Substitutions in an antibody Fv directed at NIF3

The target is NGG1p interacting factor NIF3 from Candidatus Gottesmanbacteria, possibly a single domain of it. The site centres on a charged loop and the adjoining helix. Every structure and binding effect described here is predicted by computation, not measured.

Target sequence: MYKFFVFCPRDEKIVEQIIHTASQAGAGTVGKYTHCAFITEGHGTWYPLPGAEPTIGKVRELSKEEEVRIEMECPKEKMQKVFEAVRKVHPYDKISIDAFSIERFE

Starting Fv: VH: EVQLVQSGAEVKKPGESLRISCKGSGYDFTSFYMEWVRQMPGKGLEWMGDIMTRNSYPNYSPSFQGHVTISADKSISTAYLQWSSLKASDTAMYYCARDDYEEGGAFDYWGQGTLVTVSS VL: DIVMTQTPLSLPVTPGEPASISCKSSQSLFSFIFNDNLLTWYLQKPGQSPQLLIYWASERFSGVPDRFSGSGSGTDFTLKISRVEAEDVGVYYCQNTRGIIYTFGQGTKLEIK

The predicted pose of the binder on its target:
Amino acid sequence: MYKFFVFCPRDEKIVEQIIHTASQAGAGTVGKYTHCAFITEGHGTWYPLPGAEPTIGKVRELSKEEEVRIEMECPKEKMQKVFEAVRKVHPYDKISIDAFSIERFE
Amino acid sequence: EVQLVQSGAEVKKPGESLRISCKGSGYDFTSFYMEWVRQMPGKGLEWMGDIMTRNSYPNYSPSFQGHVTISADKSISTAYLQWSSLKASDTAMYYCARDDYEEGGAFDYWGQGTLVTVSS
Amino acid sequence: DIVMTQTPLSLPVTPGEPASISCKSSQSLFSFIFNDNLLTWYLQKPGQSPQLLIYWASERFSGVPDRFSGSGSGTDFTLKISRVEAEDVGVYYCQNTRGIIYTFGQGTKLEIK
């Protein structure tokens, strides 16, 4: 099992779309429940360097935006399919997803 | 100033294809969804779908899935609604509207509408 | 899909009197992301495009007169006009904007009698 996080803008449609498409690709199933996710609100910061093409913000200016962190889990063999599904609906032109290997206790 | 300008009225026959447009100006086109709304003659508003203009990812109402295509060309700040094969029941007024996600789905600016008439 | 039901569908009013329109949803419109209800009200005056009145169930859009107010939560919402004026004639729509699929109510036609 992997645990992974997706960061996105604080937008109801974006959050629901990411959870839905990740779930259809195999994430978020815990027992008999689907679309399982934990949602944390916060702020992201970044400083685009020369040559960057920022989705939000300006080159050489510190950016701070309200964001949501979506936490889900999935089987390891599904992770690549989940990433491709999330990438298609994500508003940012370039994303990455970090995943942690976990042990499930039941 | 924010403006949404739609393409002109269309008169078509059943089976023909059609693409109508909505051009946004006076704002950052890629920071908003573009929404499409149908209003049949004498009827209420129907949400057809939208598009996330930054990545061109569309969402459709189940009633319109597979019947219409929503697209955008962000290089010219324009969204499109198109049919591959029109039906007489597609006769309606079609509106585009801008949707600011920070307002939780509030359509704050609307186009003037495009009247589409489909008749034999 | 969340079904939106407006009542009444036709609302004749005397100028200067209050008016009230009910909108009920088949599911809660509360958003944990916004910590508010994602219910929007529009007015379509005769021959015009719709215009935004209220968002988040109760927030007046810029330039909307304060005689318009929205209230409610969960599944039950109300638009009130404290004193109806001739320019308020048109069709009022509520809209669910929670989630991916949006839905409009049937519309309420407000007329001067």

Binder residues carry H: (heavy chain) or L: (light chain), target residues have no prefix, and numbering is sequential along each chain. At the start, CDR-L1 lies against R10 and E12, H:E35 and H:D50 form salt bridges with K13, and CDR-H2 reaches T55 and V89 to P91. Each variant is compared with the parent sequence, the best design up to that point.

Variant 1 changes N to R at position L:35, a CDR-L1 residue with no stable target contact. Predicted binding is improved, and the substitution is carried forward. The arginine forms a salt bridge with E41, which probably outweighs its proximity to the positively charged R10.

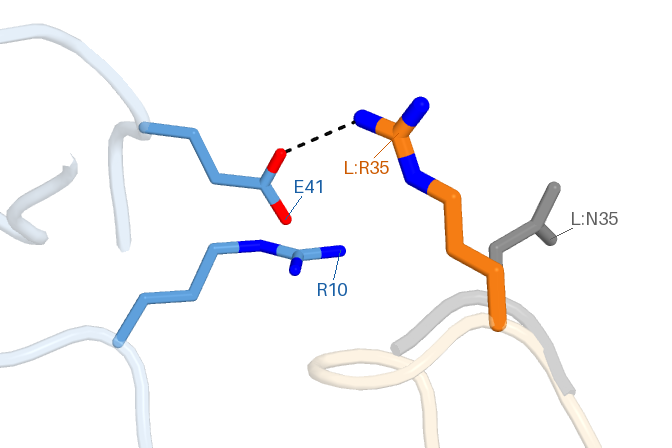
N to R at L:35 beside R10 and E41, with the old side chain gray, the new one orange and target residues blue. Dashes in these pictures mark polar contacts in a single prediction; some don't hold up in repeat predictions, and the text doesn't count them.

Variant 2 combines D to T at position H:50 in CDR-H2 with Y to F at position L:102 in CDR-L3. The aspartate pairs with K13, while the tyrosine hydrogen-bonds to that lysine and rests against it. The variant ranks far worse, and no reliable complex is modelled. Removing polar partners from K13 is a plausible cause, although the substitutions are not separated here.

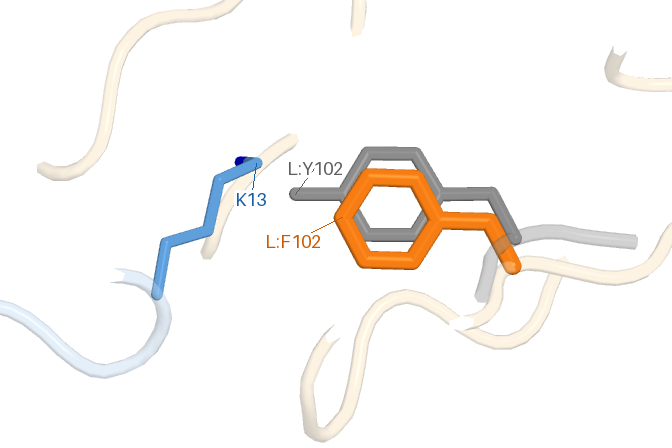
Y to F at L:102, shown with K13.

Variant 3 changes Y to F at position H:33 in CDR-H1 and I to F at position L:33 in CDR-L1. The tyrosine hydrogen-bonds to D11 and contacts K13. The isoleucine fits against R10, D11, E12, V15 and I39, with its backbone bonded to R10. Predicted binding is greatly reduced. The binding geometry is uncertain, and either the missing hydroxyl or the added bulk could be responsible.

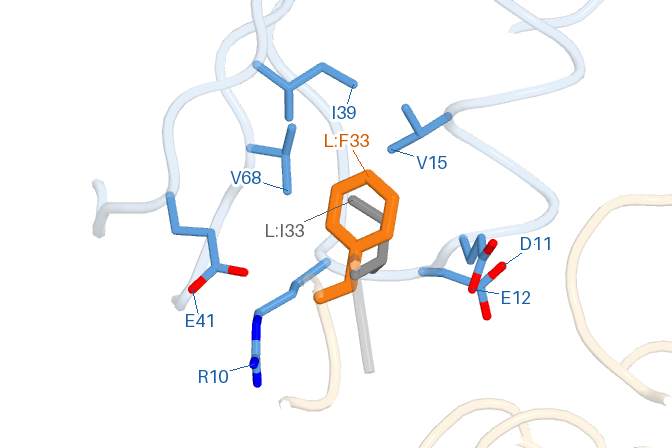
I to F at L:33, among R10, D11, E12, V15 and I39.

Variant 4 makes only the change of Y to F at position H:33, removing the hydroxyl that bonds to D11. It is predicted to be neutral and is not kept. The ring still contacts K13 and also meets I14. The hydroxyl thus appears dispensable, which points to crowding at L:33 in variant 3.

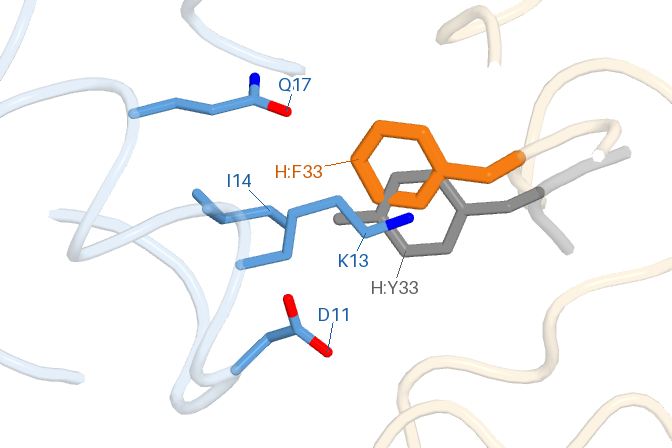
Y to F at H:33, with D11, K13, I14 and Q17.

Variant 5 changes Y to D at position L:102, replacing the ring and hydroxyl that engage K13. It ranks worse. The aspartate forms a salt bridge with K13, but L:I33 loses contact with D11 and the L:G99 backbone loses its hydrogen bond to E12. The ring may support neighbouring contacts in a way that an extra charge cannot.

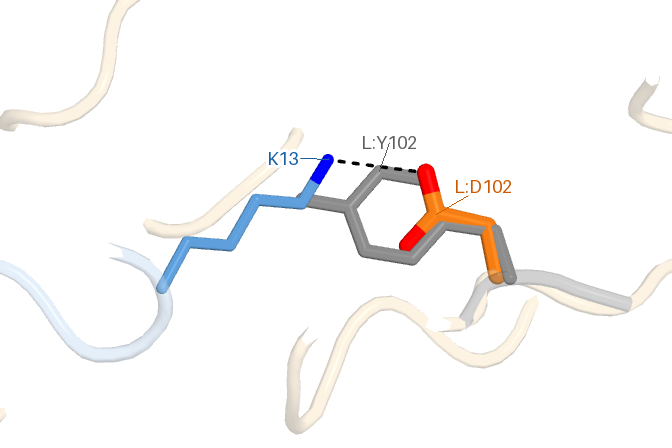
Y to D at L:102, next to K13.

Variant 6 changes I to E at position L:33 and I to N at position L:100. The former lies between the R10 loop, V15 and I39, and the latter, in CDR-L3, rests on E16 and Q17. The pair is predicted to be strongly deleterious, leaving no dependable model of the interface. One or both positions probably need a nonpolar side chain.

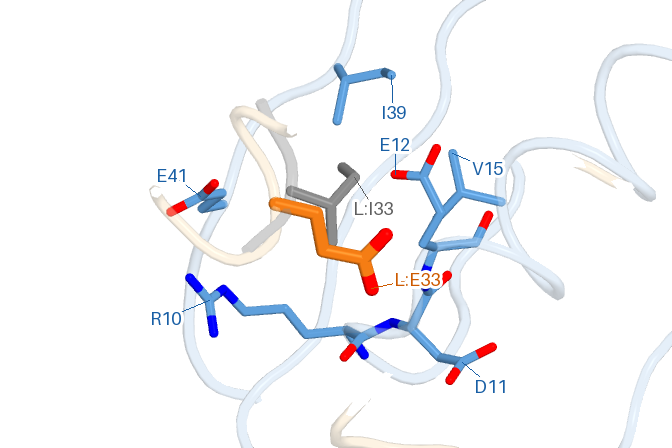
I to E at L:33, overlaid on the parent's pose near R10, D11, E12, V15 and I39.

Variant 7 changes Y to S at position H:101, where CDR-H3 contacts D11, and Y to F at position L:102, beside K13. Predicted binding is essentially unchanged, and the parent sequence stays. The serine only grazes D11, and the phenylalanine remains against K13. H:D99 gains a salt bridge to K13, while H:Y33 loses its bond to D11. This tolerance of phenylalanine suggests that losing H:D50 is the main liability in variant 2.

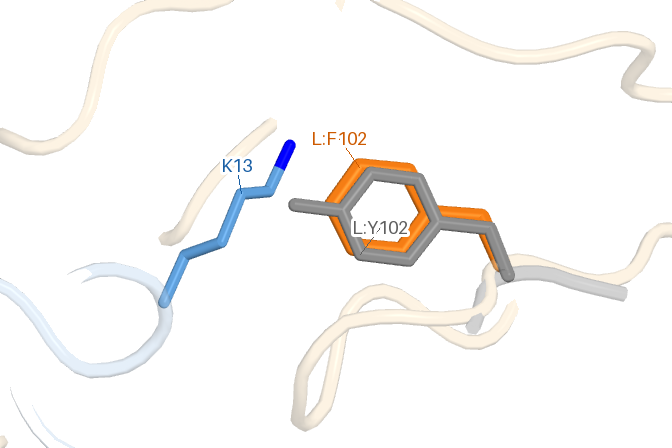
Y to F at L:102, alongside K13.

Variant 8 changes F to M at position L:32, which only brushes E41, and Y to N at position L:102, the partner of K13. It ranks far worse and cannot be placed reliably on the target. Loss of the L:102 ring would fit variant 5, but a contribution from L:32 is not excluded.

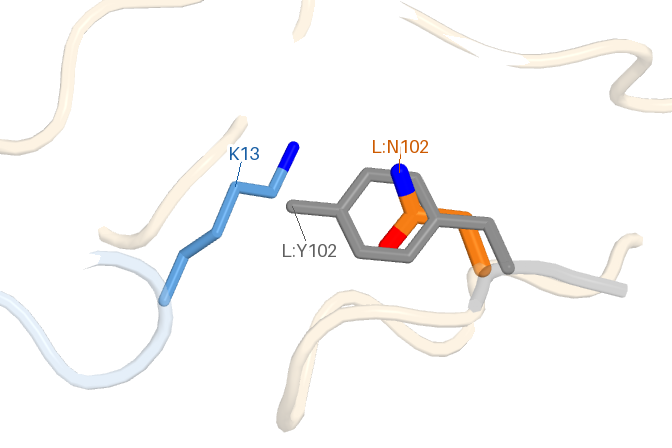
Y to N at L:102, with K13.

Variant 9 pairs Y to S at position H:101 with F to L at position L:34. Both original rings contact D11, and L:F34 also touches E12. The variant ranks better and becomes the parent sequence. The serine hydrogen-bonds to D11, and the leucine retains the E12 contact. K13 gains a salt bridge from H:D99 and packing from L:I100, and H:N55 bonds to the K88 backbone. These gains apparently outweigh lost contacts to D11 and Q17, though neither substitution can be credited alone.

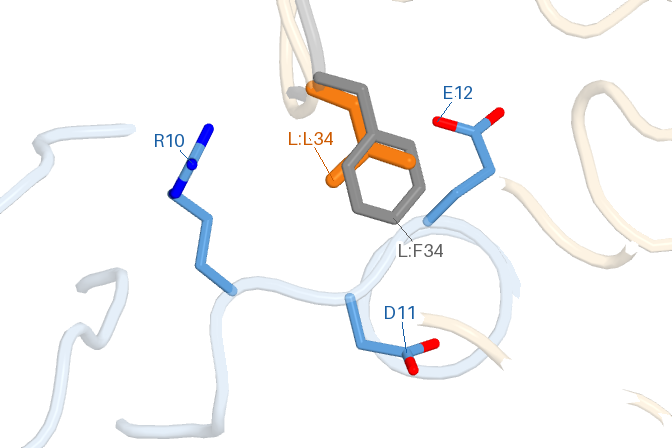
F to L at L:34, near R10, D11 and E12.

Variant 10 changes S to A at position H:101, the hydrogen-bond partner of D11, and I to K at position L:100, which lies along K13, E16, Q17 and H20. Predicted binding is sharply reduced, with no trustworthy pose. A lysine beside K13 may introduce repulsion and disturb packing, and the lost serine hydroxyl may add to the cost.

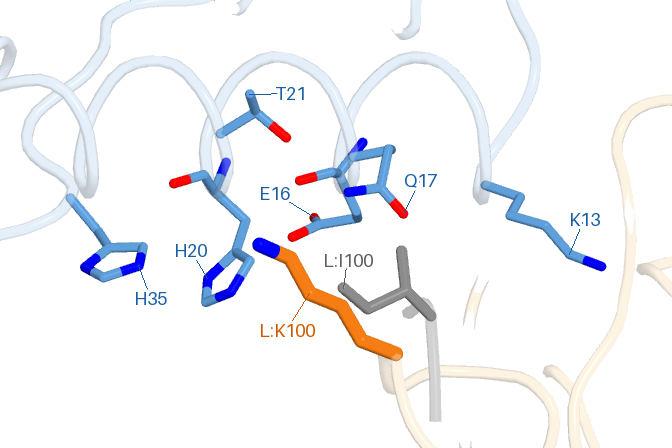
I to K at L:100, overlaid on the parent's pose beside K13, E16, Q17 and H20.

Variant 11 changes L to I at position L:34 and L to F at position L:38, both CDR-L1 residues touching E12. It ranks worse. L:I34 now engages R10, L:F38 contacts E12, and L:R98 gains a salt bridge to E12. However, L:I33 loses packing against R10 and E12, and L:G99 loses its bond to E12. The altered shapes may unsettle the fit of these loops.

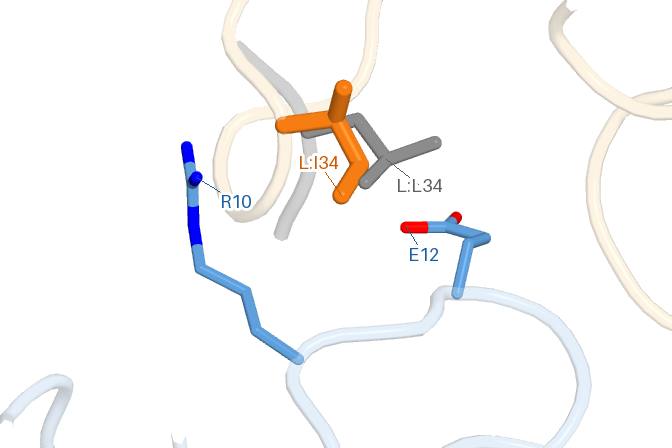
L to I at L:34, with R10 and E12.

Variant 12 changes S to V at position L:31, where CDR-L1 hydrogen-bonds to E12. This single substitution is predicted to be strongly deleterious, and the model settles on no reliable arrangement. Valine lacks the hydroxyl and adds branched bulk, so the position likely requires a small hydrogen-bond donor.

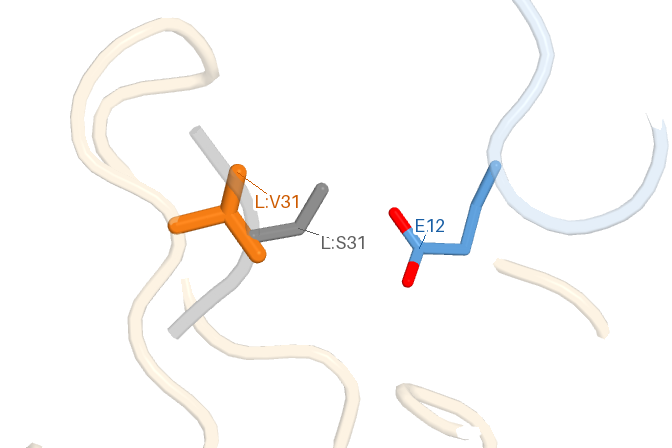
S to V at L:31, overlaid on the parent's pose beside E12.

Variant 13 changes G to H at position H:105, a CDR-H3 residue without a persistent contact, and L to Y at position L:34, which touches E12. Predicted binding is improved, and both substitutions are retained. The histidine hydrogen-bonds to D11 and lies against K13. The tyrosine covers D11 and E12, bonding to D11 and the E12 backbone. Together these polar rings seem to more than replace the lost contacts of H:S101 with D11 and L:L38 with E12.

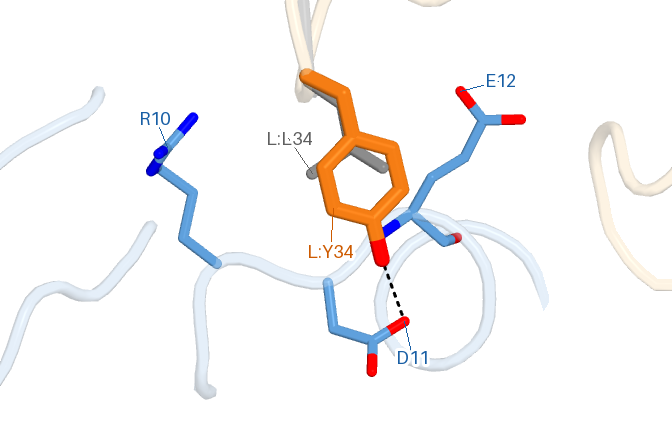
L to Y at L:34, beside R10, D11 and E12.

Variant 14 changes R to P at position L:98, where CDR-L3 forms a salt bridge with E12. The substitution is predicted to be deleterious. Proline scarcely reaches E12, and new heavy-chain contacts to Q17 and V89 do not compensate. The lost charge pair is the likely cause, perhaps along with proline's constrained backbone.

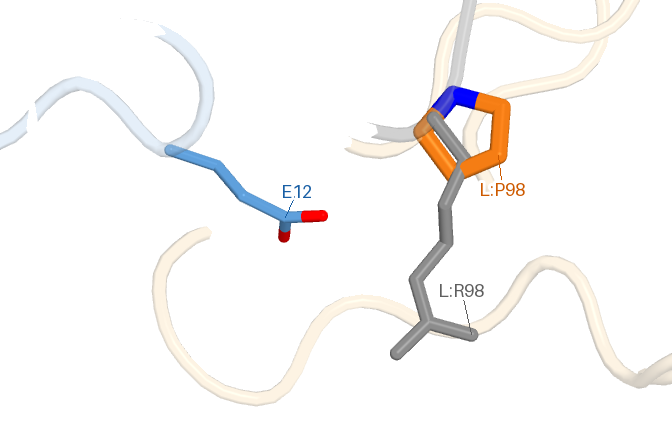
R to P at L:98, shown with E12.

Variant 15 changes Y to R at position H:57, where CDR-H2 rests on K88 and V89, and R to A at position L:35, the partner of E41. Predicted binding is reduced. H:R57 preserves the packing and bonds to the K88 backbone in place of H:N55, whereas L:A35 makes no lasting contact. Loss of the E41 salt bridge would agree with variant 1, although an arginine near K88 may also be unfavorable.

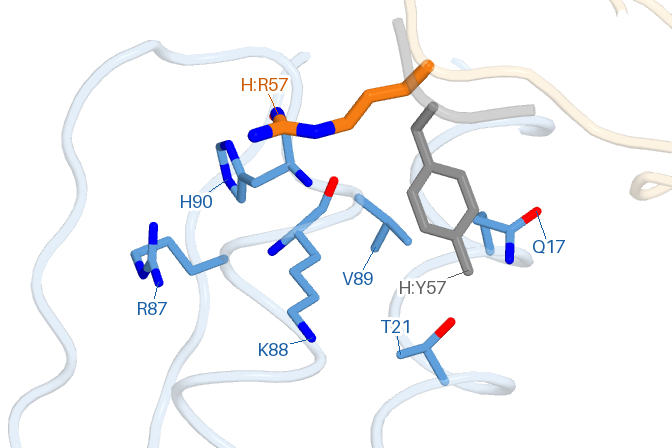
Y to R at H:57, with Q17, K88, V89 and H90.

Variant 16 changes N to Y at position H:55, which bonds to the backbone of K88 and H90, and I to S at position L:100, which spans the helix from K13 to H20. It ranks far worse. The tyrosine instead contacts T55, I56, P91 and Y92, while the serine hardly meets the helix. K13 also loses its contacts with H:D99 and H:H105. The lost backbone bonds, the reduced helix coverage or both may explain the result.

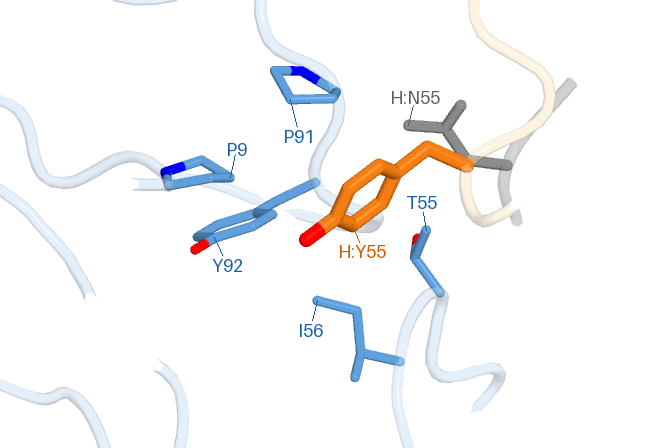
N to Y at H:55 near T55, I56, P91 and Y92, with the parent overlaid on the variant's pose.

Variant 13 is the best design overall, ranking far better than the start with a confidently predicted interface. Its accumulated changes are H:S101, H:H105, L:Y34 and L:R35.

Final Fv: VH: EVQLVQSGAEVKKPGESLRISCKGSGYDFTSFYMEWVRQMPGKGLEWMGDIMTRNSYPNYSPSFQGHVTISADKSISTAYLQWSSLKASDTAMYYCARDDSEEGHAFDYWGQGTLVTVSS VL: DIVMTQTPLSLPVTPGEPASISCKSSQSLFSFIYRDNLLTWYLQKPGQSPQLLIYWASERFSGVPDRFSGSGSGTDFTLKISRVEAEDVGVYYCQNTRGIIYTFGQGTKLEIK

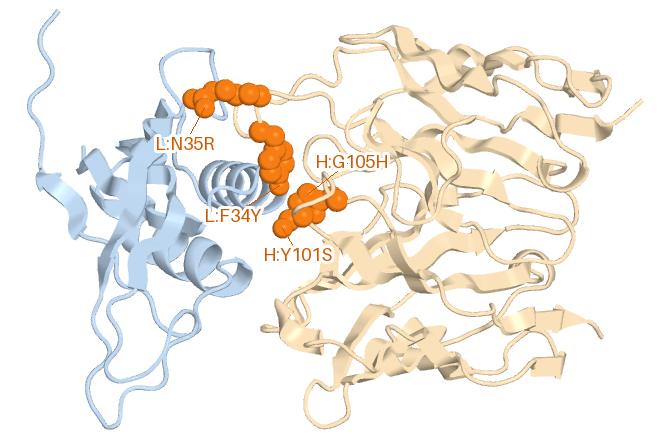
The final complex, with the target pale blue, the binder pale orange and side chains that differ from the start as orange spheres.

The predictions favor a binder that encloses R10 to K13. Around K13, they favor acids at H:35, H:50 and H:99 and aromatic rings at H:33 and L:102, whose hydroxyls appear optional. The target's acidic residues are best met by serine at L:31 and arginine at L:98 for E12, arginine at L:35 for E41, and polar rings at L:34 and H:105, introduced together, for D11. Isoleucines at L:33 and L:100 and asparagine at H:55 also seem worth preserving, although that evidence comes from paired substitutions. The predictions argue against removing the L:102 ring or established salt bridges, placing a branched nonpolar residue at L:31, adding bulk or charge at L:33, and making L:100 polar.